Designing a minibinder against an HTH gntR-type domain protein

The surface covered here, on an HTH gntR-type domain-containing protein from Pseudomonadota, takes in parts of two helices, a short strand and the nearby loops. The binder is an 83-residue helical protein. Every structure and outcome below is a computed prediction, and none has been tested experimentally.

Target sequence: MHTLLESLRLENSGVPIYIQLREQILRNLGAGVLTRGDQMPTMREMAVALKIDLNTVRHAYDELERMGAITLVRGRGSFVARPPPAISVREQAKQIDSLAKQTLATAVAAGIDPVALADRIKALARQEE

Starting binder: SDDDDEERALRFRAYVLSSFRPQVRRLQGDDDSPAARARFRRVEREMLRSLRRFYRANSGTLSDEELEERAWYLIQPYVLELQ

Co-folded model of the target and the binder:
């Protein structure tokens, strides 16, 4: 019935079922099986279809909600959420610019050549992985 | 061009790392033991390999925003592995 349910493959592998469920749901969301705003199977539908305990499903759904992957809407069910924002390229550029301006001002006030400082920062960054 | 394609791929990799590393640091705190660093490097490498395959398969059909949204979900199992 629900497309997500057809994609789930729980194994008797020693890995707890709620971990398998959580990971496979995340992988299916990444594959585009469901997208933002789509309704998840209810916890009962999931438990029945997979023949697993309702509390196991609740555990997985609670963790998915805590991380922001799904949202529980009381009385309506669970829905695929918008992912939390990571630092975007634009936001990272703003943070880099702000820090560069602050560092430049500090260097100038201290009589430090900013170009020499920038070269040293690049050299240090290359020493890290 | 090939340069534009390479630059786009580098931006995607940068997004993946900027999403992954802060989440892991929040979970691990200040643990900087050799074992913790080795485990982090192994999981990060596995994640990057997986996300590179995803990118190669999807970059021709998805926008950068769509790639990033999908990648966020694919990153989470690796974050959770380091929990």
């Amino acid at each position: 019935m629900h497309t997500l349910l057809e994609s789930l493959r729980l194994e008797n592998s020693g890995v707890p079922i709620y971990i398998q469920l959580r990971e496979q749901i995340l992988r299916n969301l990444g594959a585009g099986v469901l997208t933002r705003g789509d309704q998840m199977p209810t916890m009962r539908e999931m438990a029945v279809a997979l023949k697993i305990d309702l509390n196991t499903v609740r555990h997985a759904y609670d963790e998915l909600e805590r991380m922001g992957a799904i949202t529980l809407v009381r009385g309506r069910g669970s829905f695929v959420a918008r992912p939390p924002p990571a630092i975007s390229v634009r936001e990272q550029a703003k943070q880099i610019d702000s820090l560069a301006k602050q560092t430049l001002a500090t260097a100038v006030a201290a009589g430090i050549d900013p170009v020499a400082l920038a070269d040293r920062i690049k050299a240090l960054a290359r020493q890290e992985e | 061009s090939d340069d534009d394609d390479e630059e786009r791929a580098l931006r995607f990799r940068a997004y993946v790392l900027s999403s992954f590393r802060p989440q892991v640091r929040r979970l691990q705190g200040d643990d900087d033991s050799p074992a913790a660093r080795a485990r982090f490097r192994r999981v990060e490498r596995e994640m990057l390999r997986s996300l590179r395959r995803f990118y190669r398969a999807n970059s021709g059909t998805l926008s950068d925003e769509e790639l990033e949204e999908r990648a966020w979900y694919l990153i989470q199992p690796y974050v959770l592995e380091l929990q």

At the outset, most contacts come from the binder's third helix, between E69 and L80, while Y15 and S18 in its first helix reach target A86 and I87. All substitutions are in the binder. Each round is built on and compared with the current lead, the best design so far.

Round 1. With S18->Y, E69->W, R70->L and Y73->T, predicted binding is far weaker, and the binder cannot be placed reliably. In the lead, binder R70 hydrogen-bonds to the backbone of target G30 and A31, and binder Y73 to that of A81. Leucine has no side-chain donor, and threonine is much shorter than tyrosine. Either could matter, though all four substitutions disturb existing contacts.

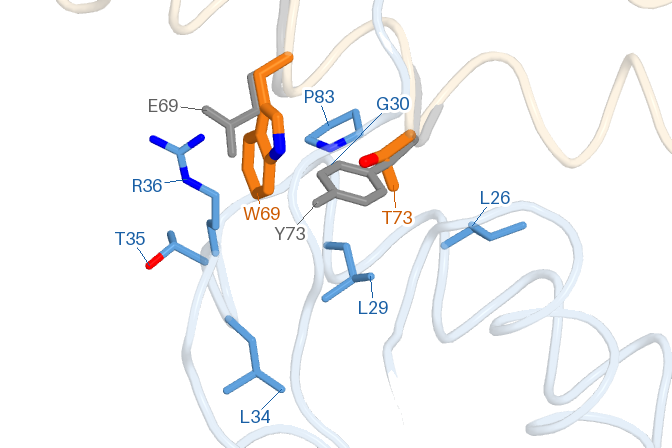
Y73->T and E69->W overlaid on the lead's pose near target L29, G30, R36 and P83, with old side chains gray, new ones orange and target residues blue. Each close-up shows one of several predicted models, with close polar atoms joined by dashes; the description keeps to bonds found in a majority of the models.

Round 2. The calculation strongly disfavors Y15->R, W72->E and Q76->H, and finds no dependable docking position. Binder W72 normally lies against target M67, A69, P83 and P84. A charged glutamate is a plausible misfit on that nonpolar patch, but the changes at binder Y15, beside target A86, and binder Q76, beside target L26 and M67, may contribute.

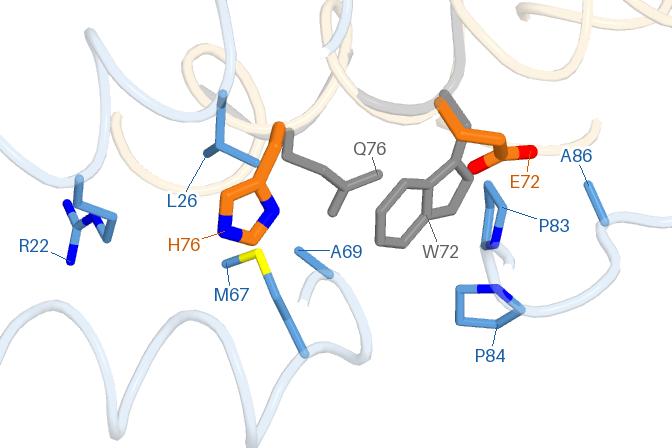
W72->E and Q76->H overlaid on the lead's pose near target L26, M67, A69, P83 and P84.

Round 3. Y15->H, R70->A, L74->M and L80->D are predicted to be very harmful together, leaving the binder's placement uncertain. Alanine cannot make the hydrogen bonds of binder R70, and aspartate puts a charge where binder L80 rests on target R22 and M67. Both are reasonable suspects, but neither is tested alone.

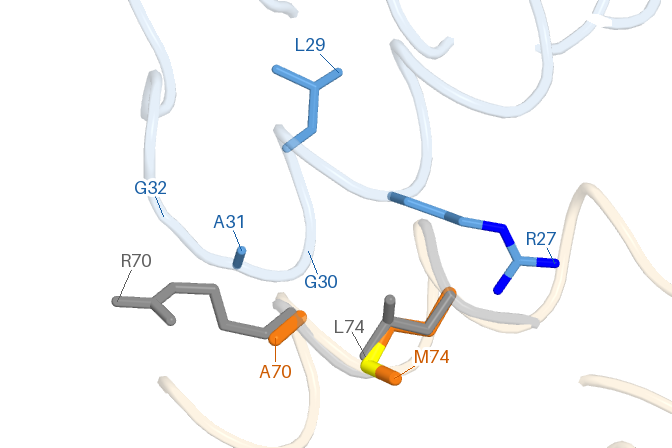
R70->A and L74->M overlaid on the lead's pose near target R27, G30, A31 and G32.

Round 4. For R21->H, R70->Q, Y73->R and L74->Y, predicted affinity is much lower, again without a trustworthy complex. Glutamine can donate hydrogen bonds but lacks the reach and charge of binder R70. Meanwhile, arginine at binder position 73 brings a charge to the largely nonpolar site around target L26, L29 and A69. Both changes may count against it.

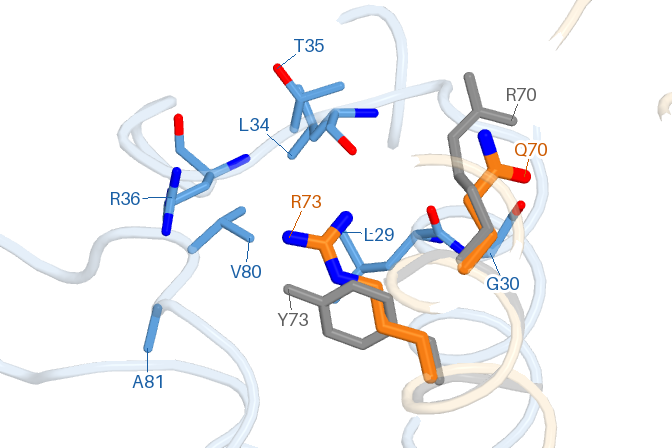
Y73->R and R70->Q overlaid on the lead's pose near target L29, G30, R36 and A81.

Round 5. R21->W, Y73->V, P77->M and Q83->L make predicted binding far weaker, with no clear bound arrangement. Binder R21 and Q83 have little or no contact to lose, which points toward the other two. Valine probably fills the Y73 site poorly, although the effect of methionine beside target E23 and L26 cannot be separated from it. The starting design is still the current lead.

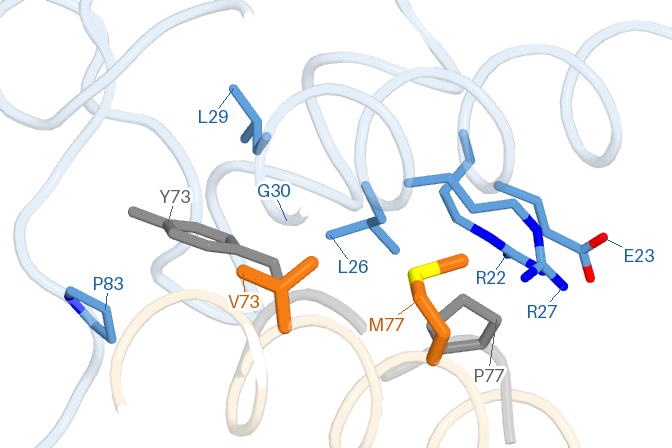
Y73->V and P77->M overlaid on the lead's pose near target E23, L26, L29, G30 and P83.

Round 6. Q28->L, V43->A and P77->L are predicted to be helpful, and this variant becomes the current lead. Only position 77 touches the target: leucine keeps proline's contacts with target E23 and L26 and adds R27. It can cover the carbon-rich stems of those side chains and restores a backbone NH to the helix, a plausible but unproven source of the gain. Elsewhere, binder Y15 and S18 let go of target A86 and I87, while binder E6 pairs with target R126, and binder R13 and R52 meet target E129.

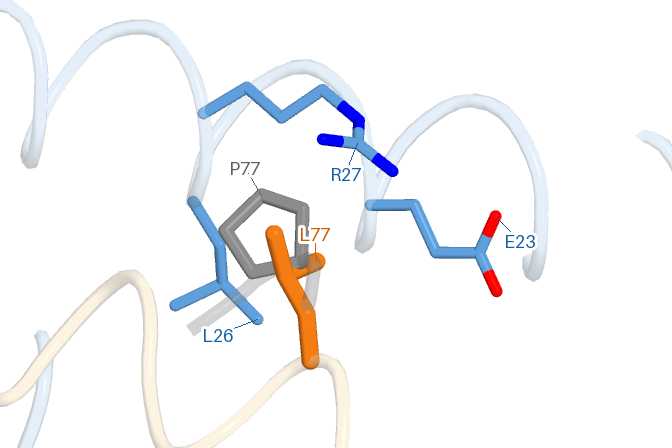
P77->L beside target E23, L26 and R27.

Round 7. Predicted affinity is higher with V16->A, S19->A, A38->R and L82->V, so all four are carried forward. None of the new side chains holds a steady target contact. Binder Y73 gains target V80, while binder W72 loses target M67 and the E6 salt bridge disappears. These contacts do not clearly explain the improvement.

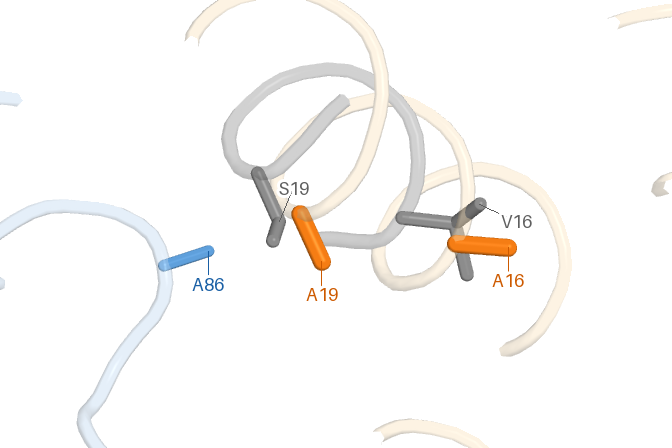
S19->A and V16->A, with target A86.

Round 8. The pair A9->G and Q76->L is disfavored by the calculation. Leucine keeps glutamine's contacts with target L26 and M67 and adds A69, and binder V79 now reaches target M67, so extra contact does not guarantee a better result. Glycine may destabilize the binder's first helix, or glutamine may suit position 76 better.

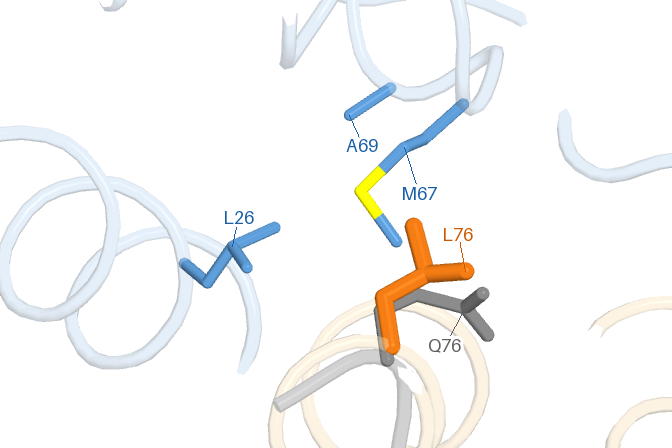
Q76->L beside target L26, M67 and A69.

Round 9. Predicted binding is weaker after E7->Y, E65->Y and W72->F. Phenylalanine still meets target G68, P83 and P84 but loses A69, and binder Y73 loses target V80. At binder position 65, tyrosine rests against target R36 and hydrogen-bonds to it, replacing a salt bridge. The smaller ring, the lost charge pair or both could be responsible.

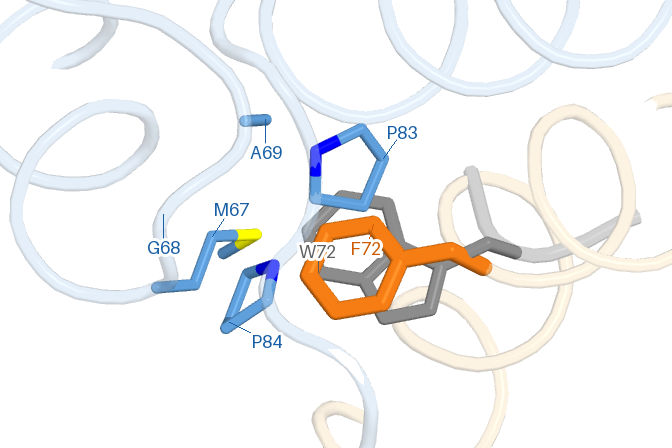
W72->F beside target G68, A69, P83 and P84.

Round 10. A9->L, R52->T, R70->N and Y73->W are strongly disfavored, and the modelled binder shifts on the target. Asparagine at binder position 70 keeps the hydrogen bond to target G30 but loses A31 and G32. Tryptophan at 73 gains target L26 and G68 but gives up G30, V80 and the bond to A81. Binder W72 also leaves target G68 and A69. New contacts near target A86, V89 and R90 apparently do not compensate.

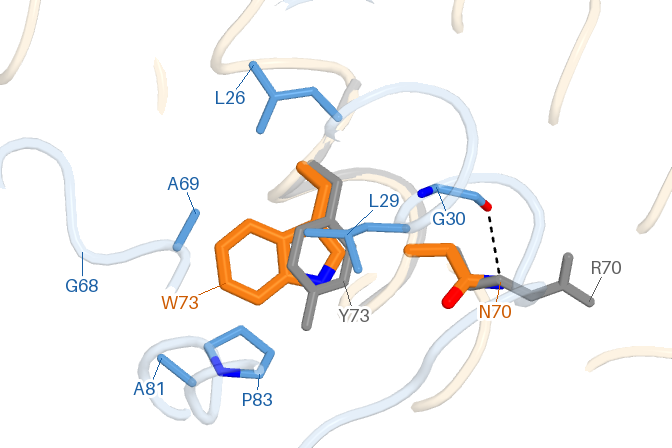
Y73->W and R70->N, with the old binder overlaid on the new pose, near target L26, G30, G68, A69 and A81.

Round 11. R52->H, E69->W and Y73->W leave predicted affinity about the same, so the lead stands. The binder shifts, and its W73 again lacks the bond to target A81. Binder W69 trades a salt bridge with target R36 for contact with L29, T35, R36 and V80, while binder E66 takes up pairing with R36. Tryptophan at 73 is therefore tolerable in this setting, which casts suspicion on R70->N in round 10, though W69 may be compensating here.

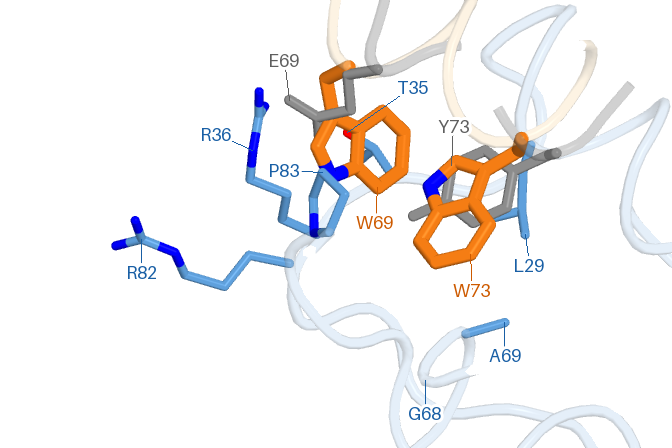
Y73->W and E69->W near target L29, T35, R36, G68 and A69.

Round 12. Together, E7->A, R38->A, E44->Q and R53->E are predicted to be harmless but no help, and are not kept. None of these positions steadily touches the target before or after, which fits the unchanged outcome. Binder Y73 loses target V80 with no evident cost.

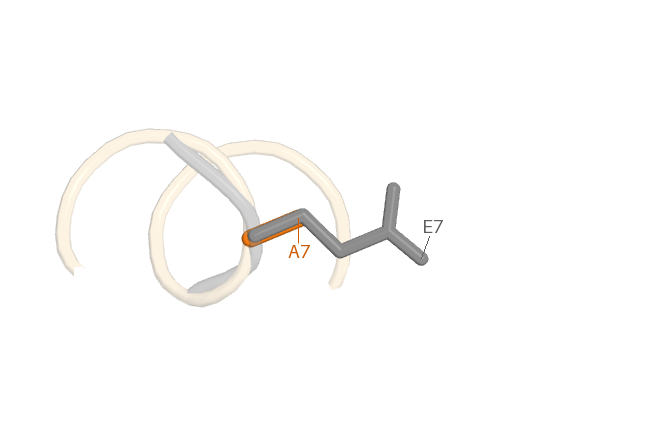
E7->A, with the old binder overlaid on the new pose and no target residue close enough to draw.

Round 13. The calculation favors P22->A and L51->M, making this the current lead. Neither position contacts the target, but the binder's first helix now engages it: binder Q23 hydrogen-bonds to the backbone of target M67, and binder L27 lies against target R66 and M67. Removing a proline may let that helix settle closer, though L51->M could also play a part.

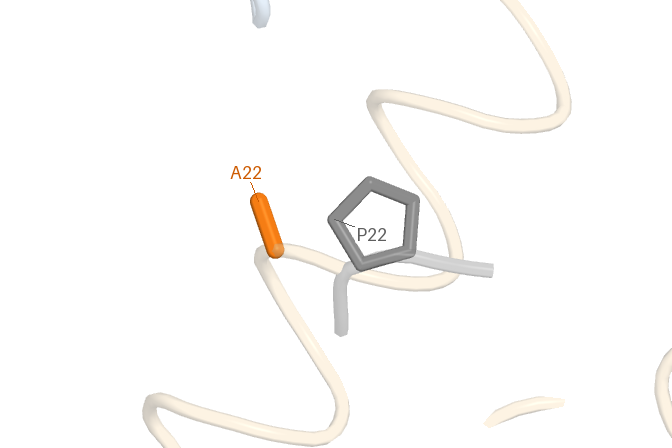
P22->A, with no target residue close enough to draw.

Round 14. With D3->S, R70->Y, Y73->M and L77->F, predicted affinity is far lower and no reliable complex emerges. Tyrosine is unlikely to reproduce the bonds from binder R70 to target G30 and A31. Methionine removes the ring and hydroxyl at 73, and phenylalanine may fit poorly against target E23, L26 and R27. This round alone cannot separate those effects.

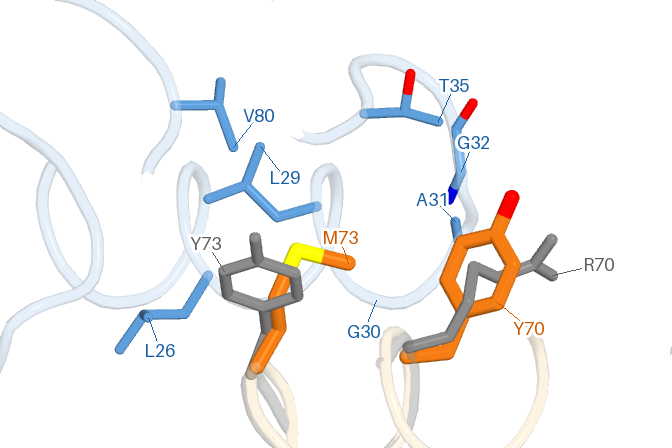
Y73->M and R70->Y overlaid on the lead's pose near target L29, G30, A31, G32 and V80.

Round 15. D3->L and Y73->M leave predicted binding essentially unchanged, and the lead is retained. Methionine keeps only target L29 and A69, giving up G30, V80, P83 and the bond to A81. Binder W72 exchanges its contact with target A69 for a hydrogen bond to the G68 backbone. The many contacts of tyrosine thus appear dispensable, so R70->Y and L77->F become the likelier problems in round 14.

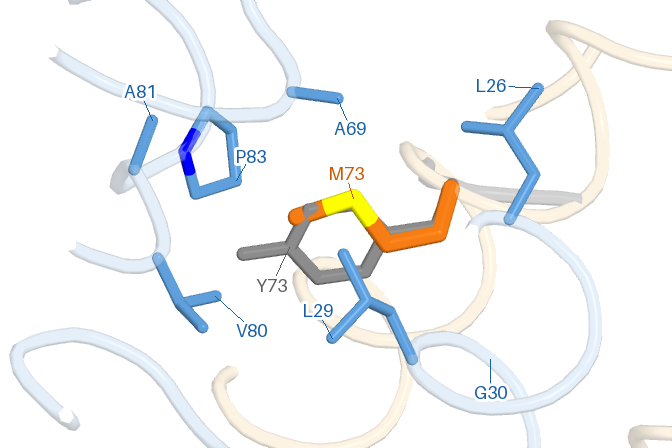
Y73->M near target L29, G30, A69, V80, A81 and P83.

Round 16. Q23->M, F54->R and L77->W are predicted to be very harmful. The binder shifts, its M23 cannot make glutamine's bond to target M67, and its W77 keeps target E23 and R27 but loses L26. Binder position 54 only grazes target G30 either way, though arginine there could disturb the fold. New polar contacts with target R90 evidently do not offset the changes.

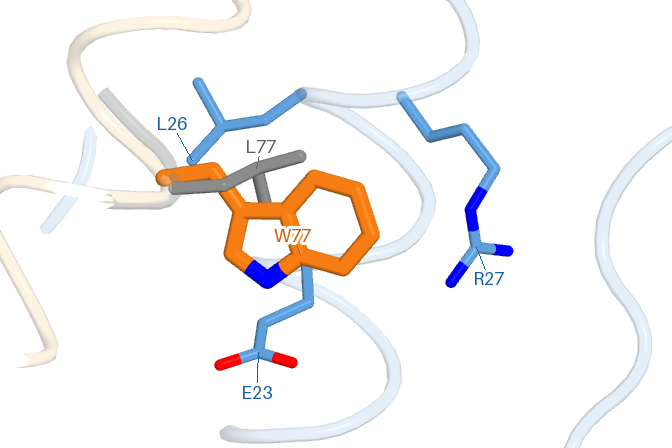
L77->W, with the old binder overlaid on the new pose, beside target E23, L26 and R27.

The best design overall comes from round 13 and combines the substitutions of rounds 6, 7 and 13. Its predicted binding is far stronger than that of the starting design, and its interface is modelled with confidence.

Final binder: SDDDDEERALRFRAYALSAFRAQVRRLLGDDDSPAARRRFRRAEREMLRSMRRFYRANSGTLSDEELEERAWYLIQLYVLEVQ

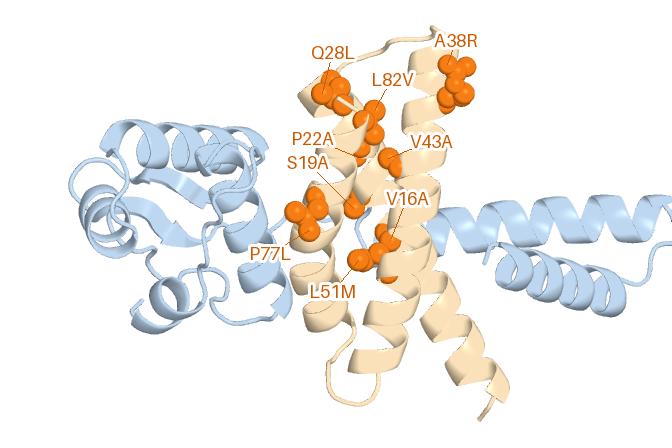
The final complex, with the target pale blue, the binder pale orange and side chains that differ from the start as orange spheres.

So what does this target want? The predictions favor a helix that pairs nonpolar coverage with hydrogen bonds to the target's backbone. Arginine at binder position 70, bonding to target G30 and A31, has the most consistent support: every variant replacing it is strongly disfavored, though always alongside other substitutions. Tryptophan at binder 72 suits target G68, A69, P83 and P84. Binder 73 appears to need a sizable, mostly nonpolar side chain against target L29 and A69, with tyrosine, methionine and tryptophan each workable in some setting.

Along the same helix, the favored design has leucine at 77 over target E23, L26 and R27, glutamine at 76 and leucines at 74 and 80, with E69 pairing with target R36. From the binder's first helix, Q23 and R26 bond to the backbone of target M67 and L27 covers R66 and M67, in a design with alanine replacing proline at 22.

The predictions argue against replacing binder R70, placing charges at 72, 73 or 80, shrinking 73 to valine or threonine, and putting aromatic rings at 77. Each warning comes from substitutions made in groups, so treat them as leanings of the calculation.